# Shaping a nanobody to a helix and its neighbouring loops

An aromatic phenylalanine sits in a loop just beyond a helix of the target, a heme-degrading domain-containing protein from Actinomycetes. That loop, the helix and a stretch near the N-terminus formed the site for a 116-residue nanobody. All structures and binding outcomes here were computed rather than measured.

Target sequence: MARPEPTYTIEQLESEPVFDVPAFARDDATRLGEIAVAVIREWDRNLAVDIHIGDELAYRAQLGTTGQRNADVIQGKRLVAKKFGHSSLLARLKKDADPSIADGLDDSYKFWGGCIPIFVNGDLVATITTSGEPDVVDHEAAAEAVRRYLGEVAQRHDFVGASAGHPLAKR

Starting nanobody: QVQLQESGGGLVQAGGSLRLSCAASGNINSINVMGWYRQAPGKEREFVAGIIFEDTFYADSVKGRFTISRDNAKNTVYLQMNSLKPEDTAVYYCAALRLGTLERYWGQGTQVTVSS

This is the structural model for those sequences.
């Protein structure tokens, strides 16, 4: 059976943990991209995924029926996520509730789910962006990749797991 | 600026159960990891259980007896402790970690005492 399409509320999206990590360089983008591809294949989705560090493309995969045509959509989702400092899906739901938040923005801003900003030490430095399905499906895949990646970061810093006997913080 | 408040500790007979709660408040949106540690008299603080999103992790000594869970609507993490042993006697601390800054936050602890 196909994976069901998710539903989201503003409250659910506002309660999602922020993607905030100690560092995010090209090797990190590659790892996140590999995780995203695994999610997309596991869920049998037709999704392109781009990871940018600043304005530079650091990772790209185009799976299923997706191709180069998704590039303009991805850039437009990135403009929204970068402007609002949160996922483009949250921005879409806020715009649905109050269209005035889009005042002054031209058509290059694509208020569709699929982009999640990546923070390093509180600074927005990167994005992960998916395109190719309904926008809630795009967002769900990106969010799952983020969750799996954050789990790996936590394990790398010895914050969880049976082999780690060390305190997480000083006293 | 994160405050953690534990509750639910107390005295229980061996084989009994307790449920600890940890309510988080303050700037919690970027808290990625929460968990429980414990410290028995004369011993180092040790990891008990942790949760990141939906994934849970346990020390070998508590697997199968303790369950960690999280209620995001209440910003609260729970530790259900079943089949308690005298060895589980300790002060239990709630912990939280902000991955982006590696800042760690601790509760003040709650005493759990398991009598034989």
């Amino acid at each position: 059976m196909a994976r069901p399409e998710p539903t989201y509320t503003i409250e659910q999206l506002e309660s999602e943990p922020v993607f905030d990590v100690p560092a995010f360089a090209r090797d990190d983008a590659t790892r996140l991209g590999e995780i995203a591809v695994a999610v997309i294949r596991e869920w049998d989705r037709n999704l392109a995924v781009d990871i940018h560090i600043g304005d530079e493309l650091a990772y790209r995969a185009q799976l299923g029926t997706t191709g180069q045509r998704n590039a303009d959509v991805i850039q437009g989702k990135r403009l929204v996520a970068k402007k609002f400092g949160h996922s483009s899906l949250l921005a879409r739901l806020k715009k649905d509730a109050d269209p005035s938040i889009a005042d002054g923005l031209d058509d290059s801003y694509k208020f569709w789910g699929g982009c999640i900003p990546i923070f390093v030490n509180g600074d927005l430095v990167a994005t992960i962006t998916t395109s190719g399905e309904p926008d809630v499906v795009d967002h769900e895949a990106a969010a799952e990749a983020v969750r799996r990646y954050l789990g790996e970061v936590a394990q790398r810093h010895d914050f969880v797991g049976a082999s780690a006997g060390h305190p997480l913080a000083k006293r | 600026q994160v405050q953690l408040q534990e509750s639910g500790g107390g005295l229980v007979q061996a084989g009994g159960s307790l449920r600890l709660s940890c309510a988080a408040s303050g700037n919690i949106n970027s808290i990625n990891v929460m968990g429980w540690y414990r410290q028995a008299p004369g011993k180092e603080r040790e990891f008990v259980a942790g949760i990141i999103f939906e994934d849970t992790f346990y020390a070998d000594s508590v697997k199968g007896r303790f369950t960690i869970s999280r209620d995001n609507a209440k910003n609260t993490v729970y530790l259900q402790m079943n089949s308690l042993k005298p060895e589980d006697t300790a002060v239990y601390y709630c912990a939280a970690l902000r991955l982006g800054t590696l800042e760690r936050y601790w509760g003040q602890g709650t005493q759990v005492t398991v009598s034989s």

Numbering runs sequentially along each chain. Swapped residues always belong to the nanobody, and the partners they touch to the target. Initially, the nanobody's CDR2 loop lay along the helix, CDR1 reached target Val18, and CDR3 spanned target Pro22, Ala154 and Phe159.

## Step 1

Alanine 95 to lysine and leucine 99 to arginine altered CDR3. Ala95 had no stable partner, while Leu99 rested on Val153 and Ala154. The modelled interaction became much weaker, and no reliable pose emerged. Two long cations probably suited this nonpolar surface poorly.

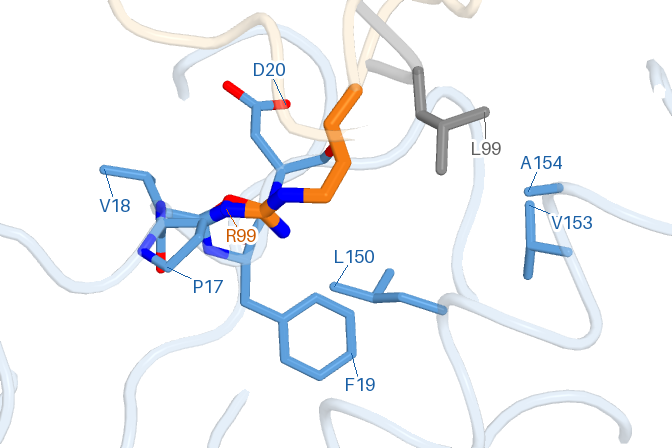
Leucine 99 to arginine near Val153 and Ala154, with the old side chain gray, the new one orange and target residues blue. These views use one predicted model apiece and draw its polar contacts as dashes; only those that persist from model to model count as bonds in the text.

## Step 2

Glycine 50 to leucine, at a CDR2 position without steady contacts, accompanied leucine 99 to phenylalanine, over Val153 and Ala154. The variant was inferior by the score and could not be placed confidently. Either larger side chain may have crowded the interface.

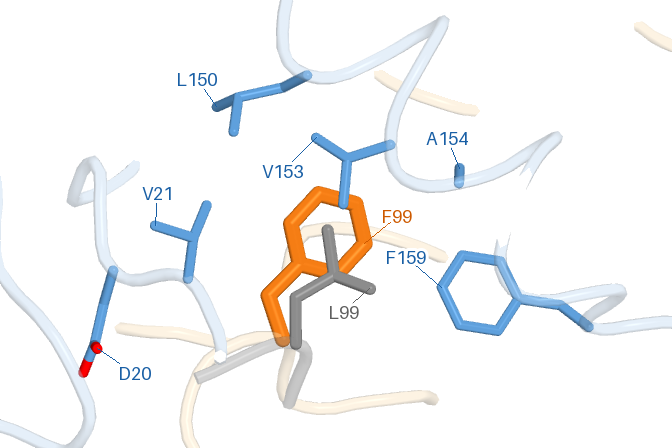
Leucine 99 to phenylalanine, with target Leu150, Val153 and Ala154.

## Step 3

Glycine 50 to serine was paired with threonine 101 to isoleucine. Gly50 lacked a steady partner, and Thr101 only grazed Asn121. The score was essentially unchanged, so the starting design stayed. Ser50 touched Val160 and hydrogen-bonded to its backbone, without evident benefit, while Ile101 remained peripheral.

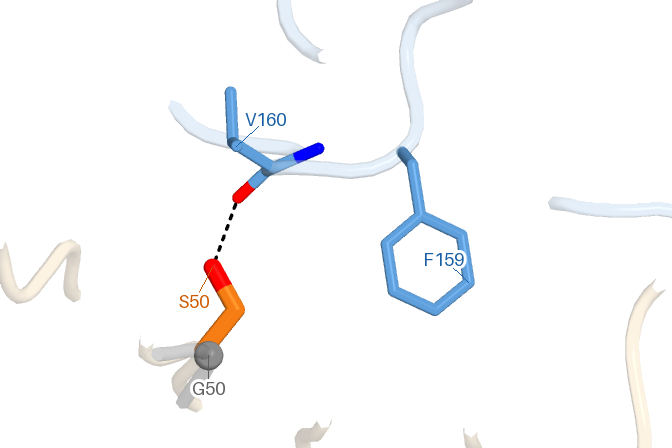
Glycine 50 to serine, with target Phe159 and Val160.

## Step 4

Glycine 100 to serine changed a CDR3 residue that brushed Asp20, Val21, Pro22 and Asn121. The modelled interaction grew stronger, and this became the current lead. Ser100 lay against Asp20, their backbones hydrogen-bonded. The pose shifted, bringing nanobody Val33 onto target Phe159 and letting framework Tyr37 bond to that residue's backbone. Being less flexible than glycine, serine may have steadied the loop.

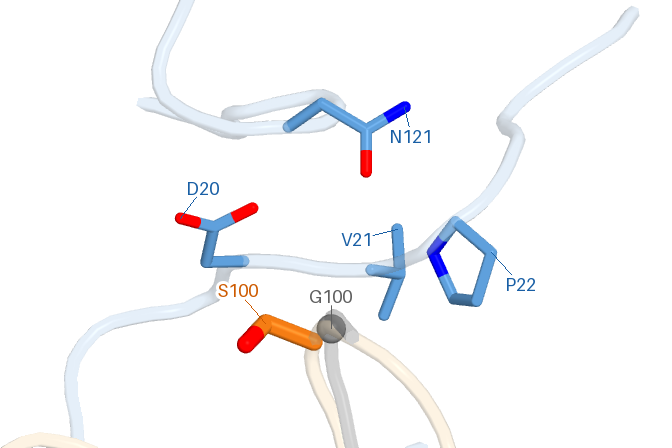
Glycine 100 to serine, with target Asp20, Val21 and Pro22.

## Step 5

The swaps were asparagine 32 to proline, leucine 97 to alanine, serine 100 to alanine and leucine 102 to glycine. Asn32 had touched Pro17, Leu97 Ala154 and Phe159, Ser100 Asp20, and Leu102 Pro22 and His157. The result was far inferior by the score, with no dependable pose. Trimming three CDR3 side chains plausibly removed too much packing, although proline could also have distorted CDR1.

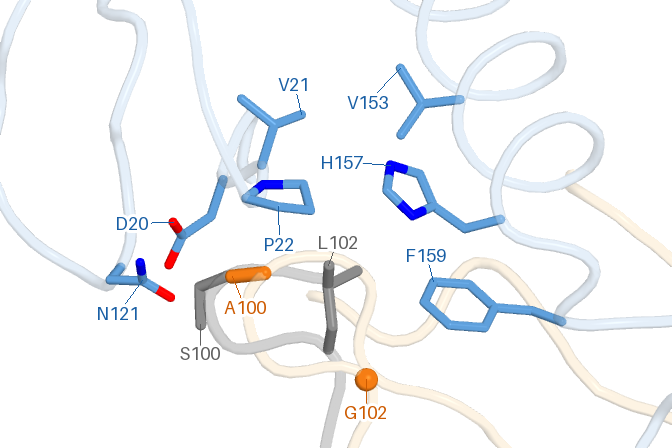
Serine 100 to alanine and leucine 102 to glycine, with target Asp20, Pro22 and His157.

## Step 6

Isoleucine 31 to serine replaced a CDR1 residue without stable contacts, and leucine 102 to arginine one lying on Pro22 and His157. The modelled interaction weakened. Ser31 bonded to the Val18 backbone, but Arg102 retained only Pro22. In the shifted pose, nanobody Ile52, Ala95 and Leu97 each lost a nonpolar contact, perhaps outweighing the new bond.

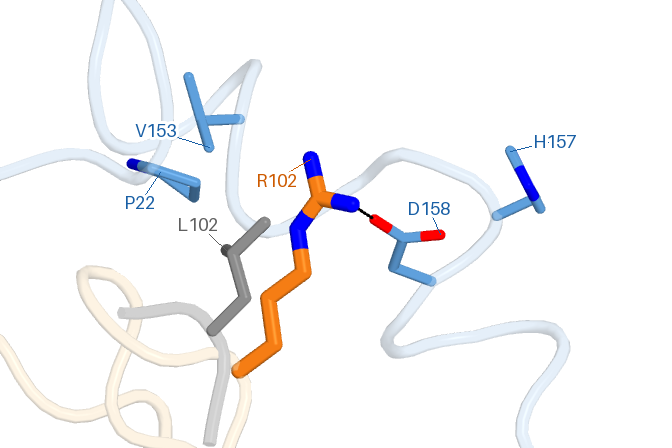
Leucine 102 to arginine, with target Pro22 and His157.

## Step 7

This step combined serine 30 to glycine, glycine 35 to arginine, isoleucine 52 to phenylalanine and leucine 97 to isoleucine. Ser30 had skimmed Val18 and Gly35 Phe159; Ile52 had contacted Ala154 and Val160, and Leu97 Ala154 and Phe159. By the score, the variant was inferior. Arg35 bonded to the Asp158 and Phe159 backbones, and Phe52 reached Leu150 and Gly151. However, the pose moved, positions 52 and 97 left Ala154, and nanobody Tyr37 lost its bond. The added bulk may have displaced existing contacts.

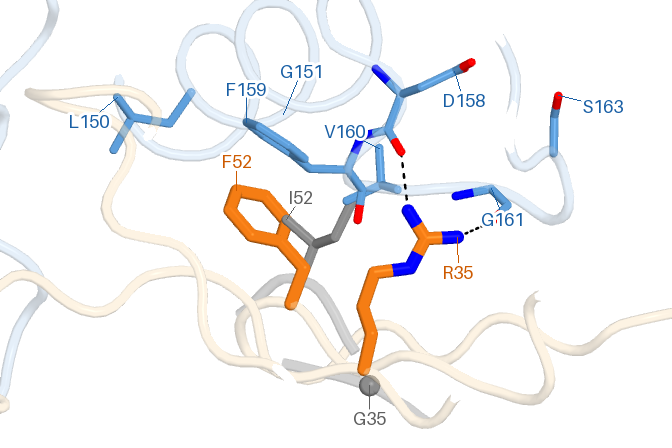
Isoleucine 52 to phenylalanine and glycine 35 to arginine, with target Leu150, Gly151, Asp158 and Phe159.

## Step 8

Leucine 102 to arginine was made alone, replacing the side chain against Pro22 and His157. The modelled interaction weakened sharply, leaving no trustworthy pose. In this background, leucine's nonpolar packing apparently mattered. The milder loss in step 6 suggests that Ser31 had partly compensated.

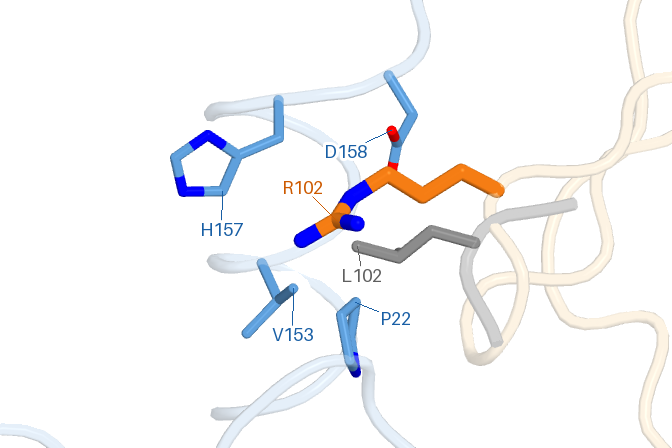
Leucine 102 to arginine, with target Pro22, Val153, His157 and Asp158.

## Step 9

Glutamate 54 to glutamine came with leucine 99 to isoleucine, leucine 102 to histidine and arginine 104 to lysine. Glu54 had grazed Arg171, Leu99 covered Leu150 and Ala154, Leu102 met Pro22 and His157, and Arg104 bonded to the His157 and Asp158 backbones. This design was far inferior by the score and had no credible pose. Even mostly conservative swaps can alter shape and hydrogen bonding, but no single cause could be identified.

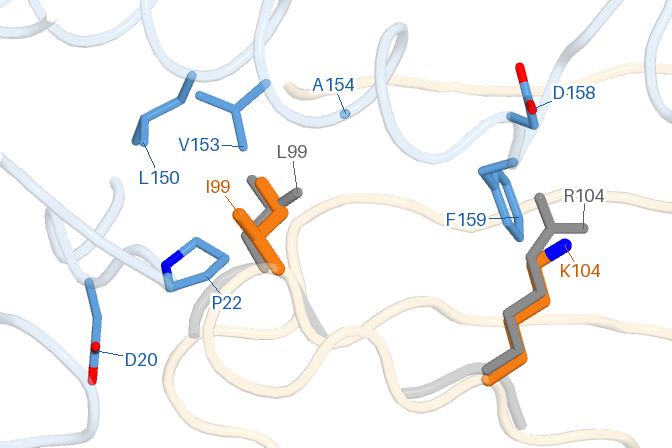
Leucine 99 to isoleucine and arginine 104 to lysine, with target Leu150, Ala154, Asp158 and Phe159.

## Step 10

The swaps were asparagine 32 to leucine, isoleucine 52 to leucine, alanine 95 to leucine and arginine 104 to leucine. Asn32 had touched Pro17, Ile52 Ala154 and Val160, and Ala95 Phe159, while Arg104 bonded to backbone at His157 and Asp158. A weaker modelled interaction followed. Leu95 kept Phe159, but Leu32 and Leu104 disengaged and Leu52 scarcely reached the helix. The shifted pose also broke Ser100's bond to target Asp20. Extra hydrophobicity apparently could not replace these contacts.

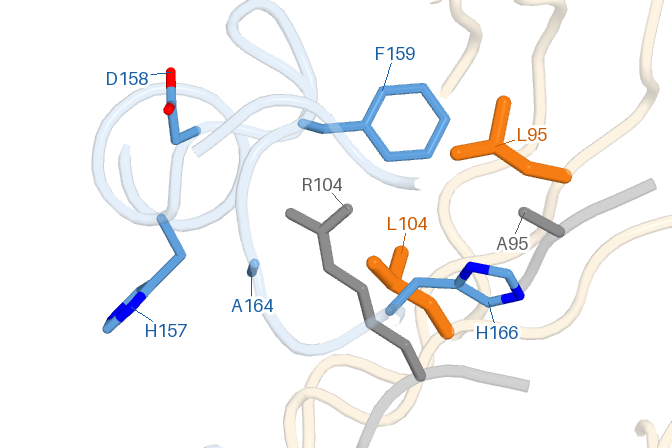
Arginine 104 to leucine and alanine 95 to leucine, with target His157, Asp158 and Phe159.

## Step 11

Isoleucine 31 to serine and leucine 102 to arginine returned, alongside asparagine 32 to isoleucine and aspartate 55 to asparagine. Ile31 had lacked a partner, Leu102 touched Pro22 and His157, Asn32 touched Pro17, and Asp55 brushed Lys170 and Arg171. The variant was far superior by the score and became the current lead.

In a shifted pose, Ser31 formed a hydrogen-bond network with Val18 and Asp20, and nanobody Asn29 also bonded to Val18. Asn55 bonded to the Arg147 backbone and rested on Gly151. Arg102 kept Pro22, while Ile32 had no steady contact. Only the swaps at 32 and 55 distinguished this from step 6, so one or both probably enabled the better fit.

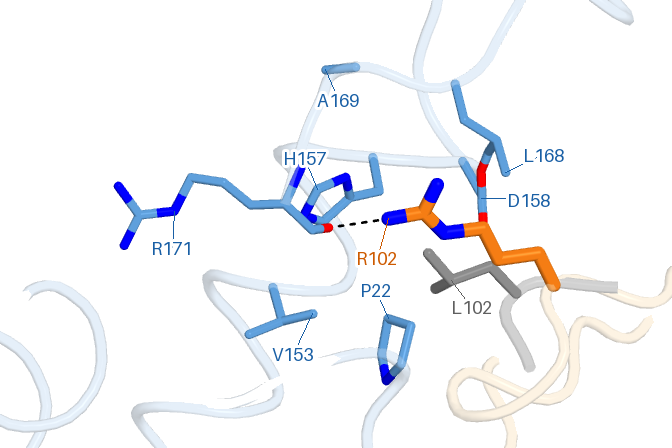
Leucine 102 to arginine, with target Pro22, His157 and Arg171.

## Step 12

Serine 31 to asparagine altered the link to Val18 and Asp20, and arginine 102 to valine the contact with Pro22. The modelled interaction was much weaker. Val102 reached Pro22 and His157, but Asn31 kept only a bond to the Val18 backbone, and nanobody Asn29 lost its own. The longer amide may not have fitted serine's network.

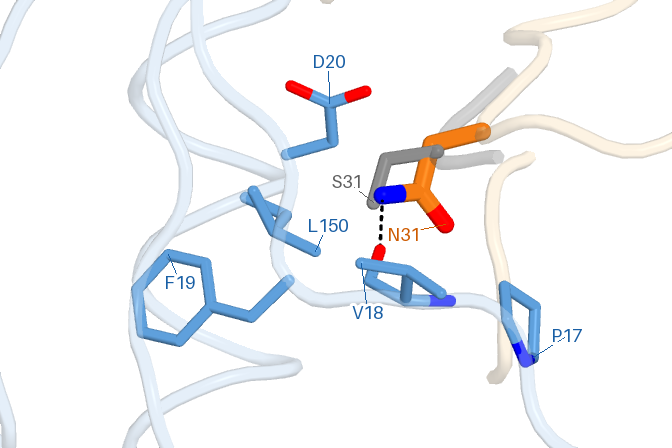
Serine 31 to asparagine, with target Val18, Phe19 and Asp20.

## Step 13

Leucine 97 to phenylalanine was combined with serine 100 to threonine. Leu97 had lain on Asp158 and Phe159, and Ser100 had bonded to Asp20. The pair proved far inferior by the score. Phe97 met His157 and Phe159, while Thr100 stayed against Asp20 and Val21 without the bond. Nanobody Arg102 also approached target Arg171. Both the lost bond and charge repulsion may have contributed.

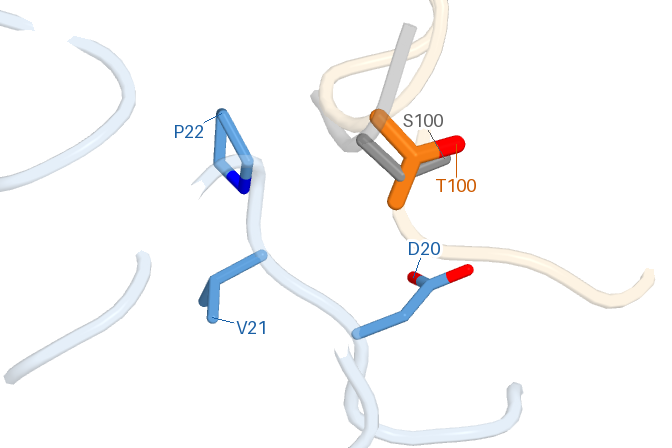
Serine 100 to threonine, with target Asp20, Val21 and Pro22.

## Step 14

Leucine 97 to glutamate changed the residue against Asp158 and Phe159, and arginine 102 to serine the one against Pro22. The modelled interaction strengthened, making this the current lead. Glu97 hydrogen-bonded to His157 while still lying on Phe159, and the backbone of nanobody Leu99 also bonded to His157. Ser102 only skimmed that histidine. A polar partner for His157 probably helped, as might removing a cation near target Arg171, though the swaps were not separated.

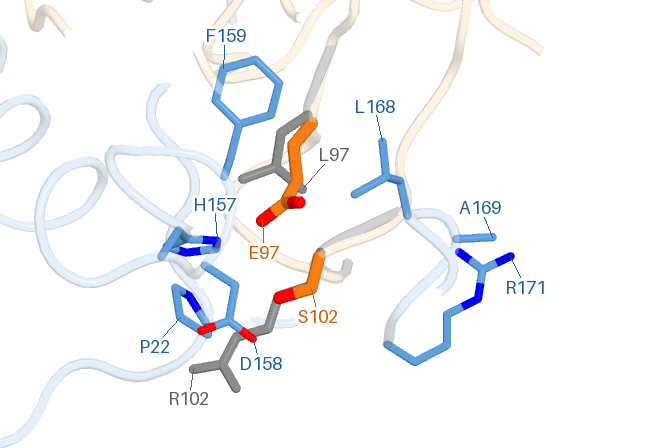
Leucine 97 to glutamate and arginine 102 to serine, with target Pro22, His157, Phe159 and Arg171.

## Step 15

This step made asparagine 55 to tyrosine, glutamate 97 to alanine, serine 100 to glycine and serine 102 to arginine. The first three residues had bonded to Arg147, His157 and Asp20 respectively, while Ser102 grazed His157. By the score the design was far inferior, and its pose was uncertain. Removing three polar anchors together was a likely cause.

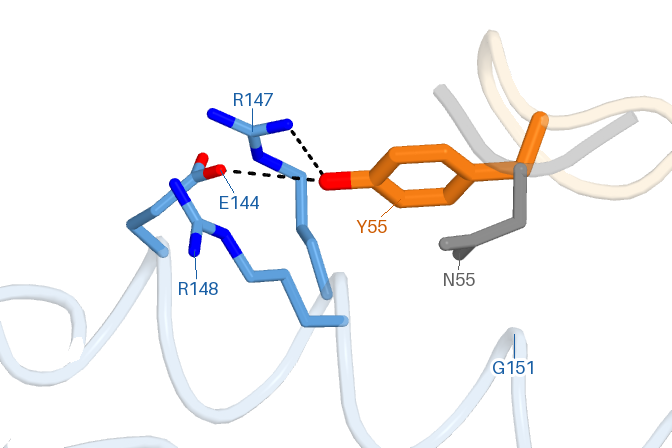
Asparagine 55 to tyrosine, with target Arg147, Arg148 and Gly151.

## Step 16

Serine 31 to isoleucine, asparagine 55 to aspartate, glutamate 97 to leucine and serine 100 to glycine restored starting residues. The outgoing ones had bonded to Val18 and Asp20, Arg147, His157, and Asp20 respectively. The modelled interaction became far weaker. The pose moved, Ile31 and Asp55 disengaged, and Leu97 touched His157 without bonding, although Gly100 made a backbone bond to Asp20. Nanobody Ile32 gained Pro17 and Leu150, apparently too little to offset the lost hydrogen bonds.

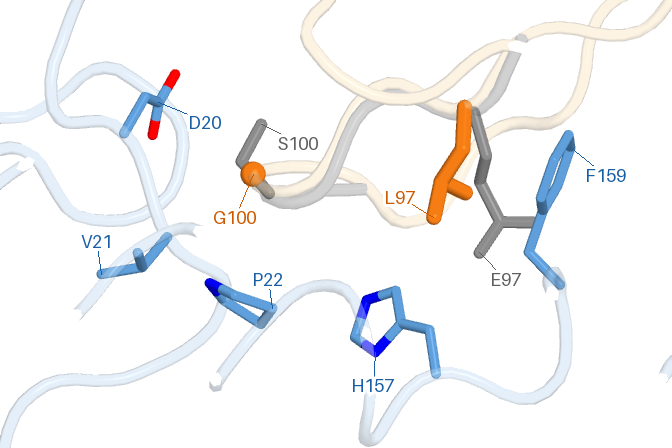
Serine 100 to glycine and glutamate 97 to leucine, with target Asp20, His157 and Phe159.

## Step 17

Asparagine 55 to tyrosine replaced the partner of Arg147 and Gly151, and serine 102 to leucine a residue just reaching His157. The outcome was far inferior by the score. Tyr55 lay on Arg148 and Gly151 without the backbone bond, and Leu102 met Pro22. Nanobody Ile52 and Phe57 each lost a helix contact, suggesting that the ring had pushed CDR2 away.

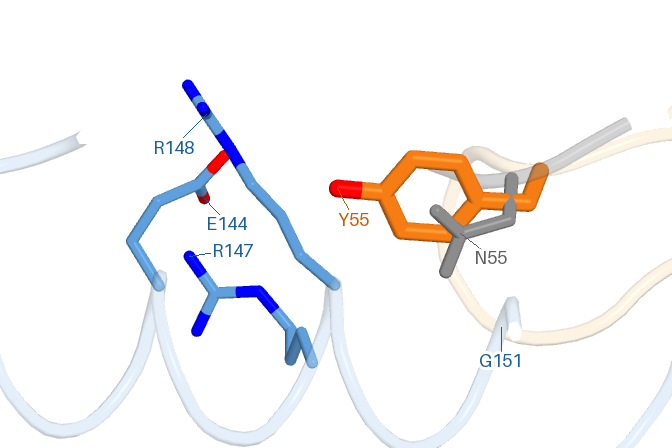
Asparagine 55 to tyrosine, with target Glu144, Arg147, Arg148 and Gly151.

## What the target wants from a binder

The best design came from step 14. It carried Ser31, Ile32, Asn55, Glu97, Ser100 and Ser102, was far superior to the start by the score, and had a confidently predicted interface.

Final nanobody: QVQLQESGGGLVQAGGSLRLSCAASGNINSSIVMGWYRQAPGKEREFVAGIIFENTFYADSVKGRFTISRDNAKNTVYLQMNSLKPEDTAVYYCAAERLSTSERYWGQGTQVTVSS

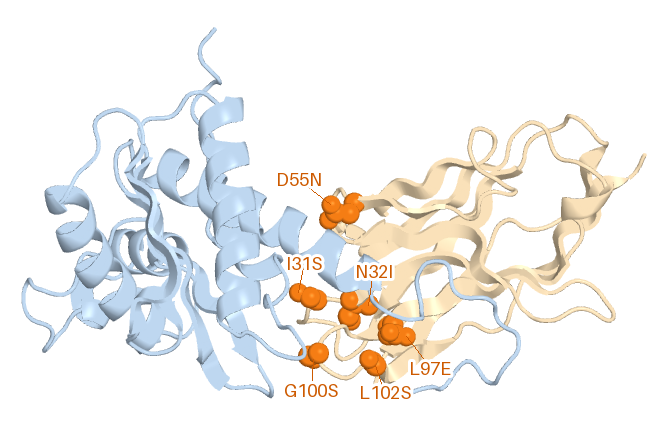
The final complex, with the target pale blue, the nanobody pale orange and changed side chains as orange spheres.

The predictions favored a largely nonpolar centre. Nanobody Val33, Tyr37, Phe47, Ala95 and Arg104 gathered around target Phe159, while Ile52, Phe53, Phe57 and Leu99 covered the helix between target Arg147 and Gln155.

Around this centre, they favored precisely placed polar groups: serines at nanobody positions 31 and 100 for target Val18 and Asp20, asparagine at 55 for the Arg147 backbone, and glutamate at 97 for His157. Of these, only Ser100 was tested alone. Position 102 depended on context, with serine sufficient in the final design.

The predictions argued against replacing nanobody Leu99, enlarging the final residues at 31, 55 or 100, or trading hydrogen bonds for nonpolar bulk, although these warnings rest on combined swaps.